Engineer: The target is a DNA-binding protein from Actinomycetota, or possibly one domain of it: MAFRKAVQRLTTPVDELDREDLAAFCSARGFVPIPSIEPRTRVSTGGEVRSVRIVPRAGAPALEVTFSDGNASATAVFLGRRKIAGMAAGRKLAVTGMVALDGKQLMLYNPEYTFIG

The starting design is a 70-residue minibinder: QQEKLSEAEFIERMERNFYAFLREMGAEFGGEESFFSSSSSLSSSDASFIAELRRSFQSNYRDAWREYQQ

Predicted starting complex, target first:
Amino acid sequence: MAFRKAVQRLTTPVDELDREDLAAFCSARGFVPIPSIEPRTRVSTGGEVRSVRIVPRAGAPALEVTFSDGNASATAVFLGRRKIAGMAAGRKLAVTGMVALDGKQLMLYNPEYTFIG
Amino acid sequence: QQEKLSEAEFIERMERNFYAFLREMGAEFGGEESFFSSSSSLSSSDASFIAELRRSFQSNYRDAWREYQQ
Repeated sequence: MAFRKAVQRLTTPVDELDREDLAAFCSARGFVPIPSIEPRTRVSTGGEVRSVRIVPRAGAPALEVTFSDGNASATAVFLGRRKIAGMAAGRKLAVTGMVALDGKQLMLYNPEYTFIG
Repeated sequence: QQEKLSEAEFIERMERNFYAFLREMGAEFGGEESFFSSSSSLSSSDASFIAELRRSFQSNYRDAWREYQQ
């Protein structure tokens, strides 16, 4: 078991290994898997930040934080903010809030968040 | 030189941003009136969703203010 998994990791592309490790990390913390989230529900989920962008919304800045749980991605949107200290690609975080669907992207608007590290 | 807002002015700005955002969402749902009218036929699921969004927005006011001052 352990030897076969170790060999599999040595022959697996790095991005697949990162995805599997991230999925295990999120599963161990009890995050709702992003693919199973239903819009218009309140969820506690999380993952690893992949990008942080400032995007205008309704004439004001919004900080858009896209994160992945190893299975899919979602975006936390912080209306009226240009930065959040510590929010950067590679950061692990937990988010809790209401989920909406914007096109095919799951969005959490002004969720509660906690950095994991 | 950009002047810094007072806390009261900052919170008012944040409230204006939230309502502008709701106005955009109302256009996506086909009617702005359904989000803003206190006596409208806004569905209970839409009202609950908006109330939850507002609570989420308000819970971040203190943190947003602290970040703004830096």

How does it sit?

Analyst: Its first and third helices lie against the target's strands and loops. From helix 1, M14 touches target G80, N17 and E24 meet the target's A60 and A58, and F21 rests on target L79 and Y109. From helix 3, F49 lies against target R40, M98 and A100, while D46 and E52 form salt bridges with target R40 and R42. Farther along, S56 and N60 meet target N110, and A64 touches target R81. All structures and binding outcomes here are computational estimates, and none has been measured.

Engineer: The first round mutates the binder with E67→F. What happens?

Analyst: The predicted effect is negative. Near the end of helix 3, E67 only grazes target R81, K83 and I84, and with phenylalanine the model cannot place the binder reliably. An acid probably suits that positive neighborhood better than a ring does.

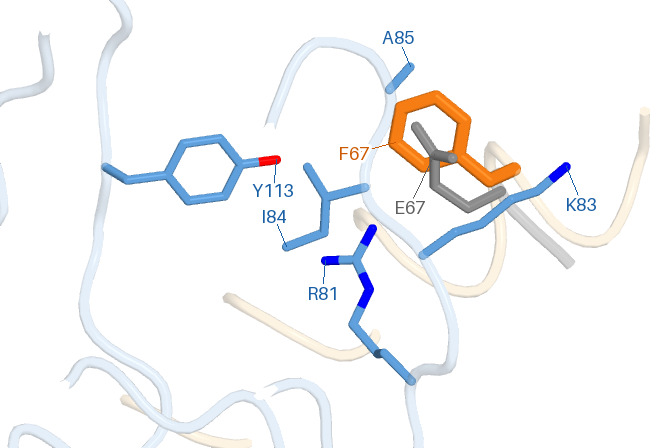
E67→F on the earlier pose near target R81, K83 and I84, with the old side chain gray, the new one orange and target residues blue. The close-ups each come from a single predicted structure, whose polar contacts are dashed; a bond that most other predictions lack is treated as absent in the text.

Engineer: What about F49→L, in the same helix?

Analyst: It comes out behind the starting design in the prediction. The phenylalanine covers target R40, M98 and A100, whereas the leucine variant has no dependable pose. Leucine is hydrophobic too, so the ring's size and flat face seem to matter.

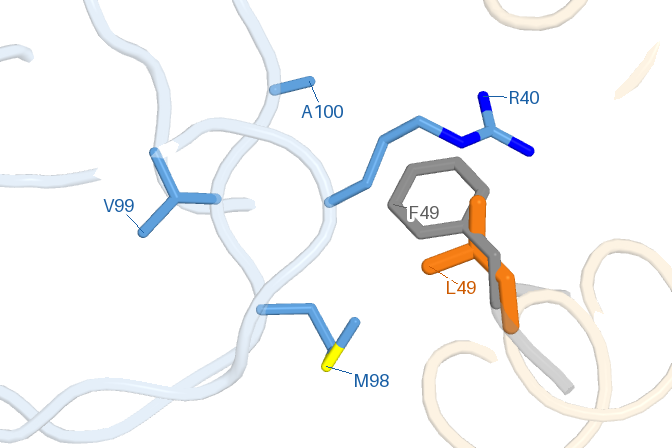
F49→L beside target R40, M98 and A100.

Engineer: And S59→Y, farther along helix 3?

Analyst: This variant is more likely to bind, by the model, and becomes the current lead. The serine has no lasting partner, but tyrosine reaches target P111 and E112. Binder N60 gains a hydrogen bond to target N110, binder D63 rests against and hydrogen-bonds to target Y113, and binder E28 is no longer close to the like-charged target D102. The larger side chain may settle this stretch of helix onto the target.

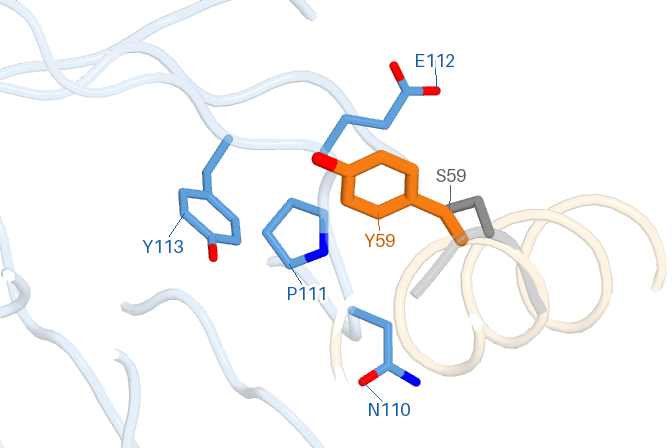
S59→Y beside target N110, P111, E112 and Y113.

Engineer: With Y59 in place, how does F49→R do?

Analyst: It is predicted to destabilize the complex severely. The ring's contacts with target R40 and M98 give way to an uncertain pose. Arginine brings positive charge next to R40 and removes a nonpolar face, and either could hurt.

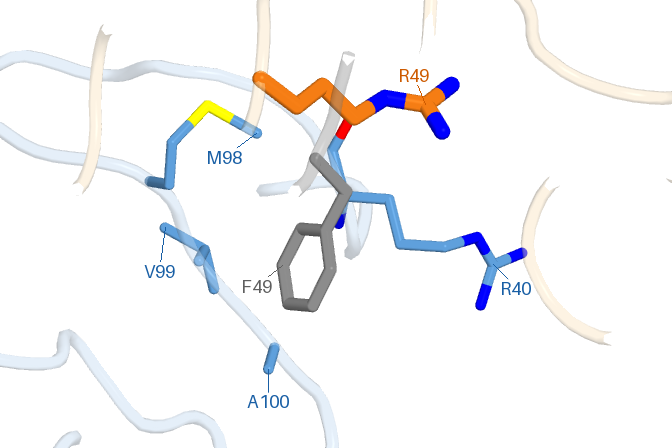
F49→R beside target R40, M98 and A100.

Engineer: Next is S56→L/Y59→H, both in helix 3.

Analyst: The pair falls behind the current lead in the prediction. Leucine keeps the serine's contact with target N110 and adds M98 and E112, and binder N17 gains a hydrogen bond to the backbone of target R57. But histidine lacks the tyrosine's hold on target P111 and E112, and binder D63 loses both target Y113 and a salt bridge to R81. Those losses may outweigh the gains, though neither mutation can be blamed alone.

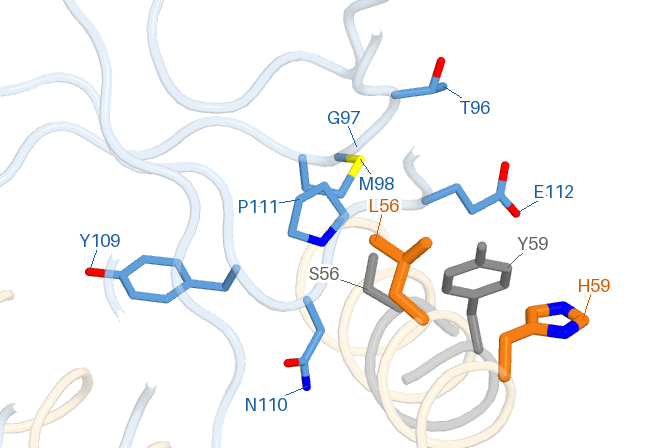
S56→L/Y59→H near target M98, N110, P111 and E112.

Engineer: What does F49→Y/D63→W do?

Analyst: The predicted effect is strongly negative, and no clear binding arrangement emerges. Tyrosine adds a hydroxyl where F49 meets target R40 and M98. Tryptophan replaces the small acid in helix 3 that pairs with target R81 and hydrogen-bonds to Y113. Either change could be responsible.

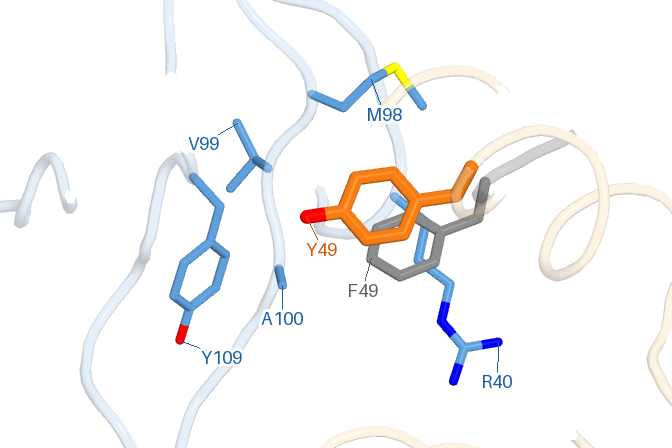
F49→Y beside target R40, M98, A100 and Y109.

Engineer: How about S45→E/Y61→R, also in helix 3?

Analyst: It comes out far ahead in the prediction and is now the current lead. S45 only brushes target R40, and Y61, E45 and R61 have no steady target partners. The visible change is in helix 1, where N17 gains hydrogen bonds to the backbone of target R57, A58 and G80, while binder M14 leaves G80. The mutated residues' contacts don't explain the result. An indirect effect on the binder's shape or seating is possible, and the credit belongs to the pair.

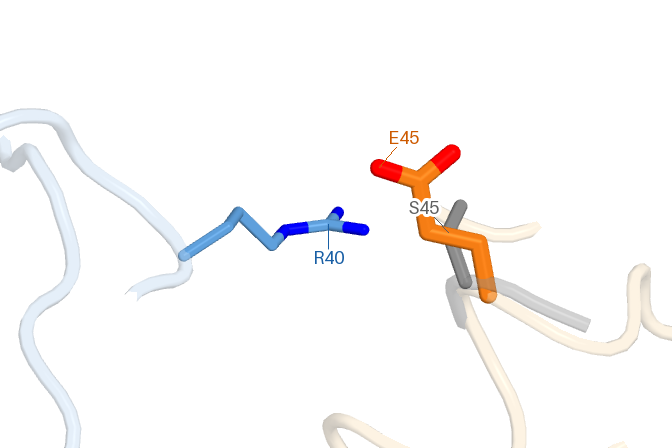
S45→E near target R40.

Engineer: Building on E45, Y59 and R61, what does F21→N/N60→R give?

Analyst: A binder much less likely to bind, by the model, with no trustworthy placement. In helix 1, asparagine removes the ring lying on target L79 and Y109. In helix 3, N60 hydrogen-bonds to target R81, N110 and the L79 backbone, a close polar fit that a long, positive arginine probably cannot reproduce.

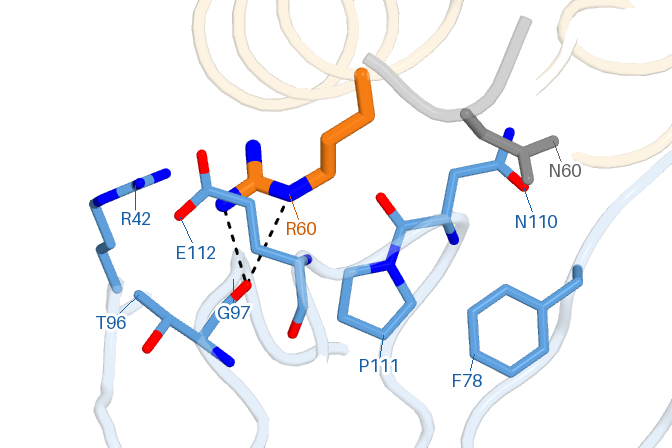
N60→R with target R42, F78, N110, P111 and E112.

Engineer: And A8→S/A64→D?

Analyst: Together they are predicted to destabilize the complex greatly, and the pose becomes uncertain. A8, in helix 1, has no regular target contact, while A64, in helix 3, touches target R81. An acid might seem a good partner for that arginine, but aspartate could be awkward at close quarters, and both replacements favor helices less than alanine does. The cause remains open.

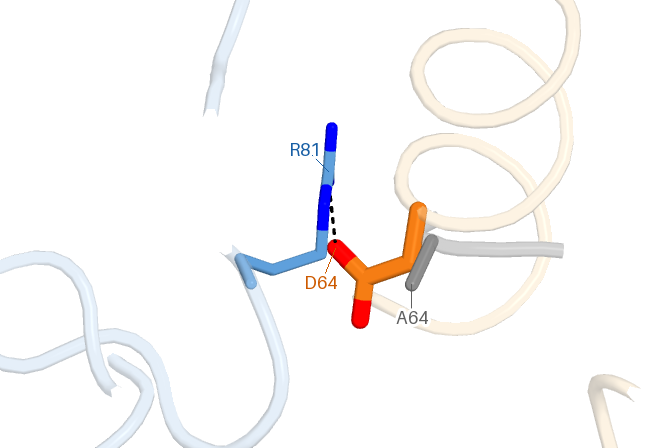
A64→D beside target R81.

Engineer: This round combines F49→Y/Y59→M.

Analyst: The prediction puts it far behind. Y49 stays on target R40 and M98 but loses A100. Methionine fails to keep Y59's contact with target E112, and binder D63 lets go of target R81 and Y113. That echoes the variant with histidine at 59 and suggests Y59 supports D63, although each case includes a second mutation.

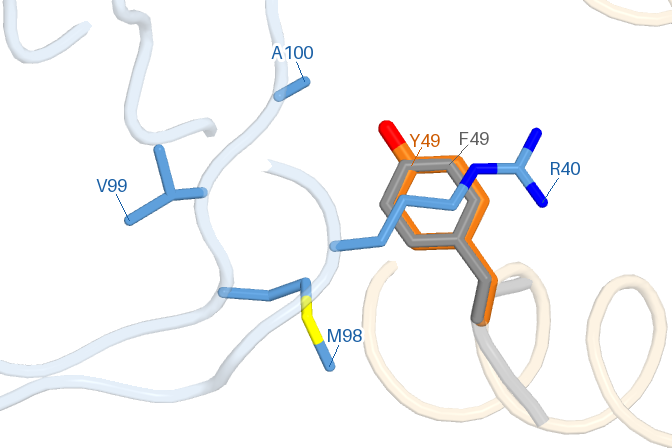
F49→Y beside target R40, M98, V99 and A100.

Engineer: What follows from E24→F/F57→L?

Analyst: A large negative effect is predicted, with no convincing pose. E24 in helix 1 lies against target A58, and F57 in helix 3 only skims target N110. A ring at 24 may fit that loop poorly, or leucine at 57 may disturb the binder's own packing. These modest contacts don't settle it.

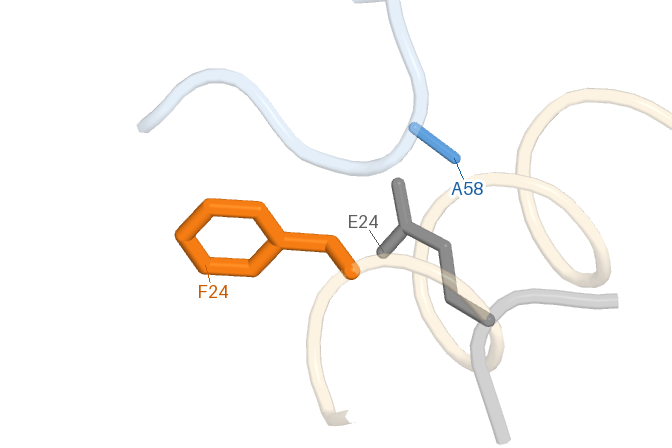
E24→F on the earlier pose beside target A58.

Engineer: How does F21→M/S56→P fare?

Analyst: By the model, it is far less likely to bind. Methionine keeps target Y109 but loses L79. Proline still touches target N110, as serine does, yet it tends to bend a helix. Binder N17 loses its bonds to the backbone of target A58 and G80, and E24 leaves A58. Binder M14 picks up target L79 and G80, and L53 picks up M98, apparently without making up the difference.

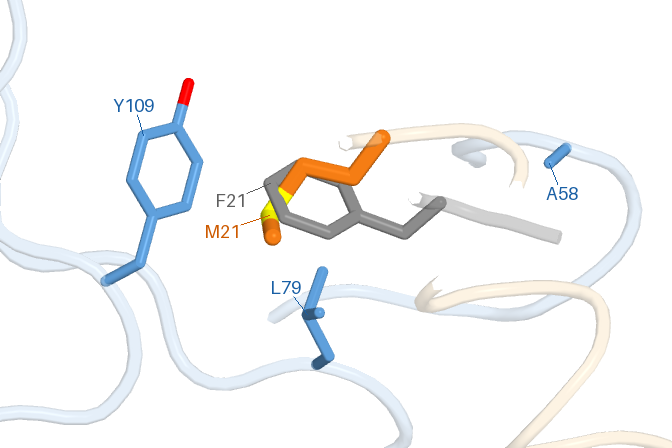
F21→M among target A58, L79 and Y109.

Engineer: What about D63→E on its own?

Analyst: It trails the current lead in the prediction. Aspartate forms a salt bridge with target R81 and engages Y113, while glutamate merely grazes R81. Binder N17 also loses its bonds to target A58 and G80, and binder E28 again approaches the acidic target D102. The charge is unchanged, so the extra length probably spoils the geometry.

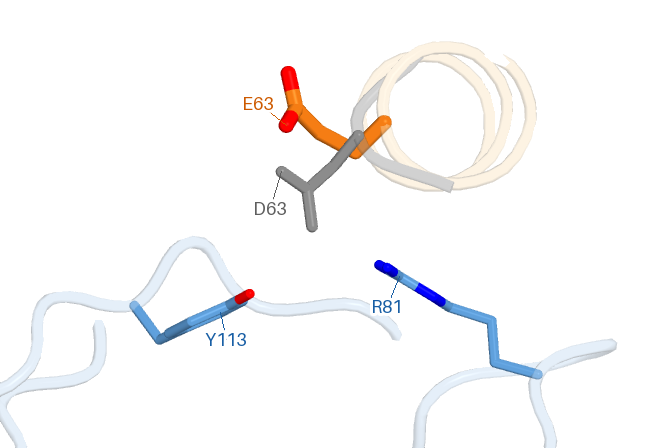
D63→E beside target R81 and Y113.

Engineer: And the neighboring mutations Y59→N/N60→R?

Analyst: They are predicted to be strongly destabilizing, and the binder's position is left unresolved. They replace both the ring on target E112 and the amide linking target L79, R81 and N110. Both variants with R60 fare very poorly in the model, but neither isolates it.

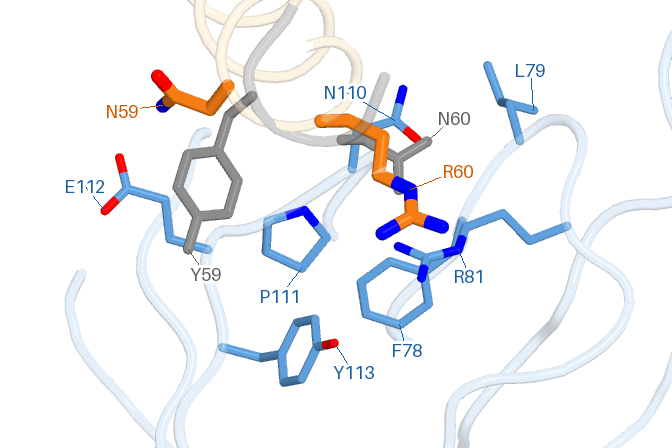
Y59→N/N60→R on the earlier pose near target L79, R81, N110 and E112.

Engineer: What happens with N17→D/F29→D, in helix 1?

Analyst: The predicted effect is heavily negative. D29 trades the ring's contact with target R40 for a salt bridge. D17 bonds to the backbone of target G59 and A60 instead of R57, A58 and G80, plausibly because aspartate cannot donate hydrogen bonds as asparagine does. Binder R13 and M14 gain contacts, but F21 loses target L79, E24 loses A58 and F49 loses A100. A new salt bridge evidently need not improve the whole interface.

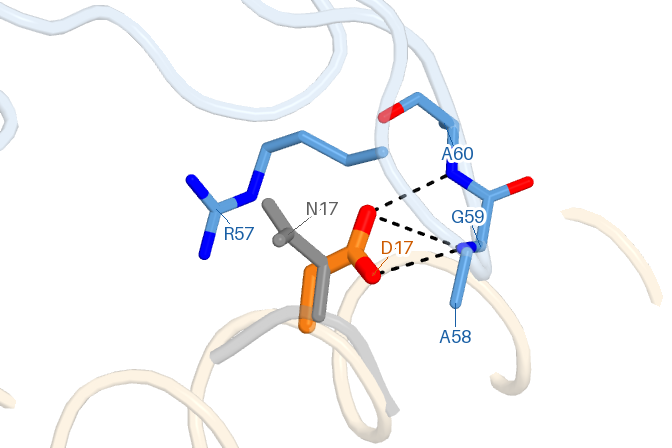
N17→D near target R57, A58, G59 and A60, with the old binder laid onto the new pose.

Engineer: How does F49→K compare?

Analyst: It is much less likely to bind, by the model. The ring on target R40, M98 and A100 is gone, and no reliable pose remains. As with arginine, a flexible positive side chain seems ill suited to a largely nonpolar patch bordered by R40.

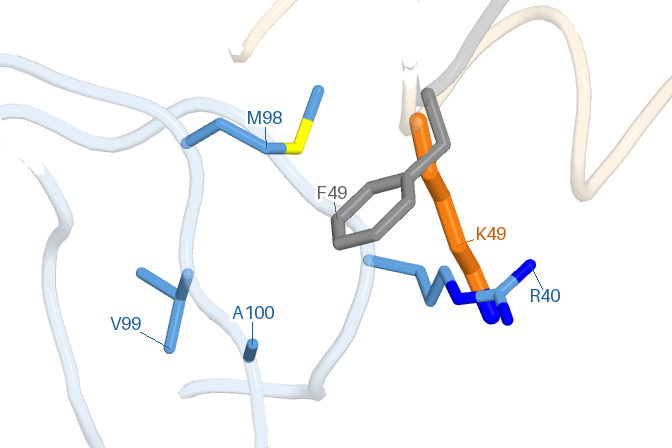
F49→K on the earlier pose beside target R40, M98 and A100.

Engineer: Which design is best overall?

Analyst: The one carrying S45→E/S59→Y/Y61→R, which is far ahead of the start in the prediction and has a confidently modelled interface: QQEKLSEAEFIERMERNFYAFLREMGAEFGGEESFFSSSSSLSSEDASFIAELRRSFQYNRRDAWREYQQ

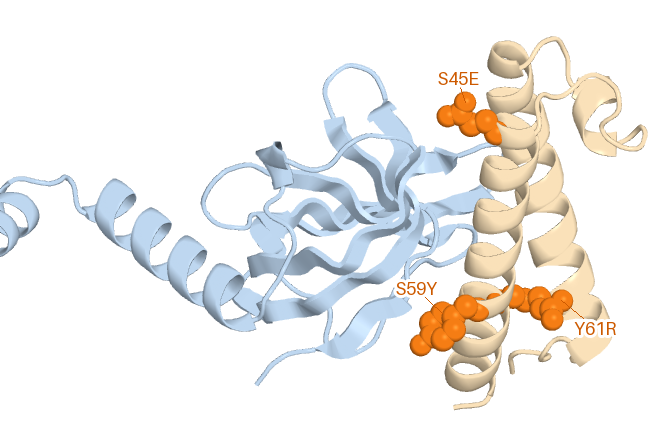
The whole final complex, with the target pale blue, the binder pale orange and side chains that differ from the start as orange spheres.

Engineer: So what does this target want from a binder?

Analyst: The predictions favor a nonpolar center with well-fitted polar groups around it. Binder F49 covers target R40, M98 and A100, while F21, M25 and L53 gather on target Y109. Tyrosine at 59 reaches target E112. Asparagines at binder 17 and 60 supply hydrogen bonds, the first to the target's backbone at R57, A58 and G80, the second to L79, R81 and N110. Acids answer the target's positive residues: D46 with R40, E52 with R42, D63 with R81, and E67 with R81 and K83. The E45/R61 pair is favored too, despite making no steady contact.

Single mutations argue against leucine and especially positive charge at 49, a longer acid at 63, and phenylalanine at 67. Paired mutations suggest, less firmly, keeping N17, F21, Y59, N60 and A64, and avoiding proline in helix 3.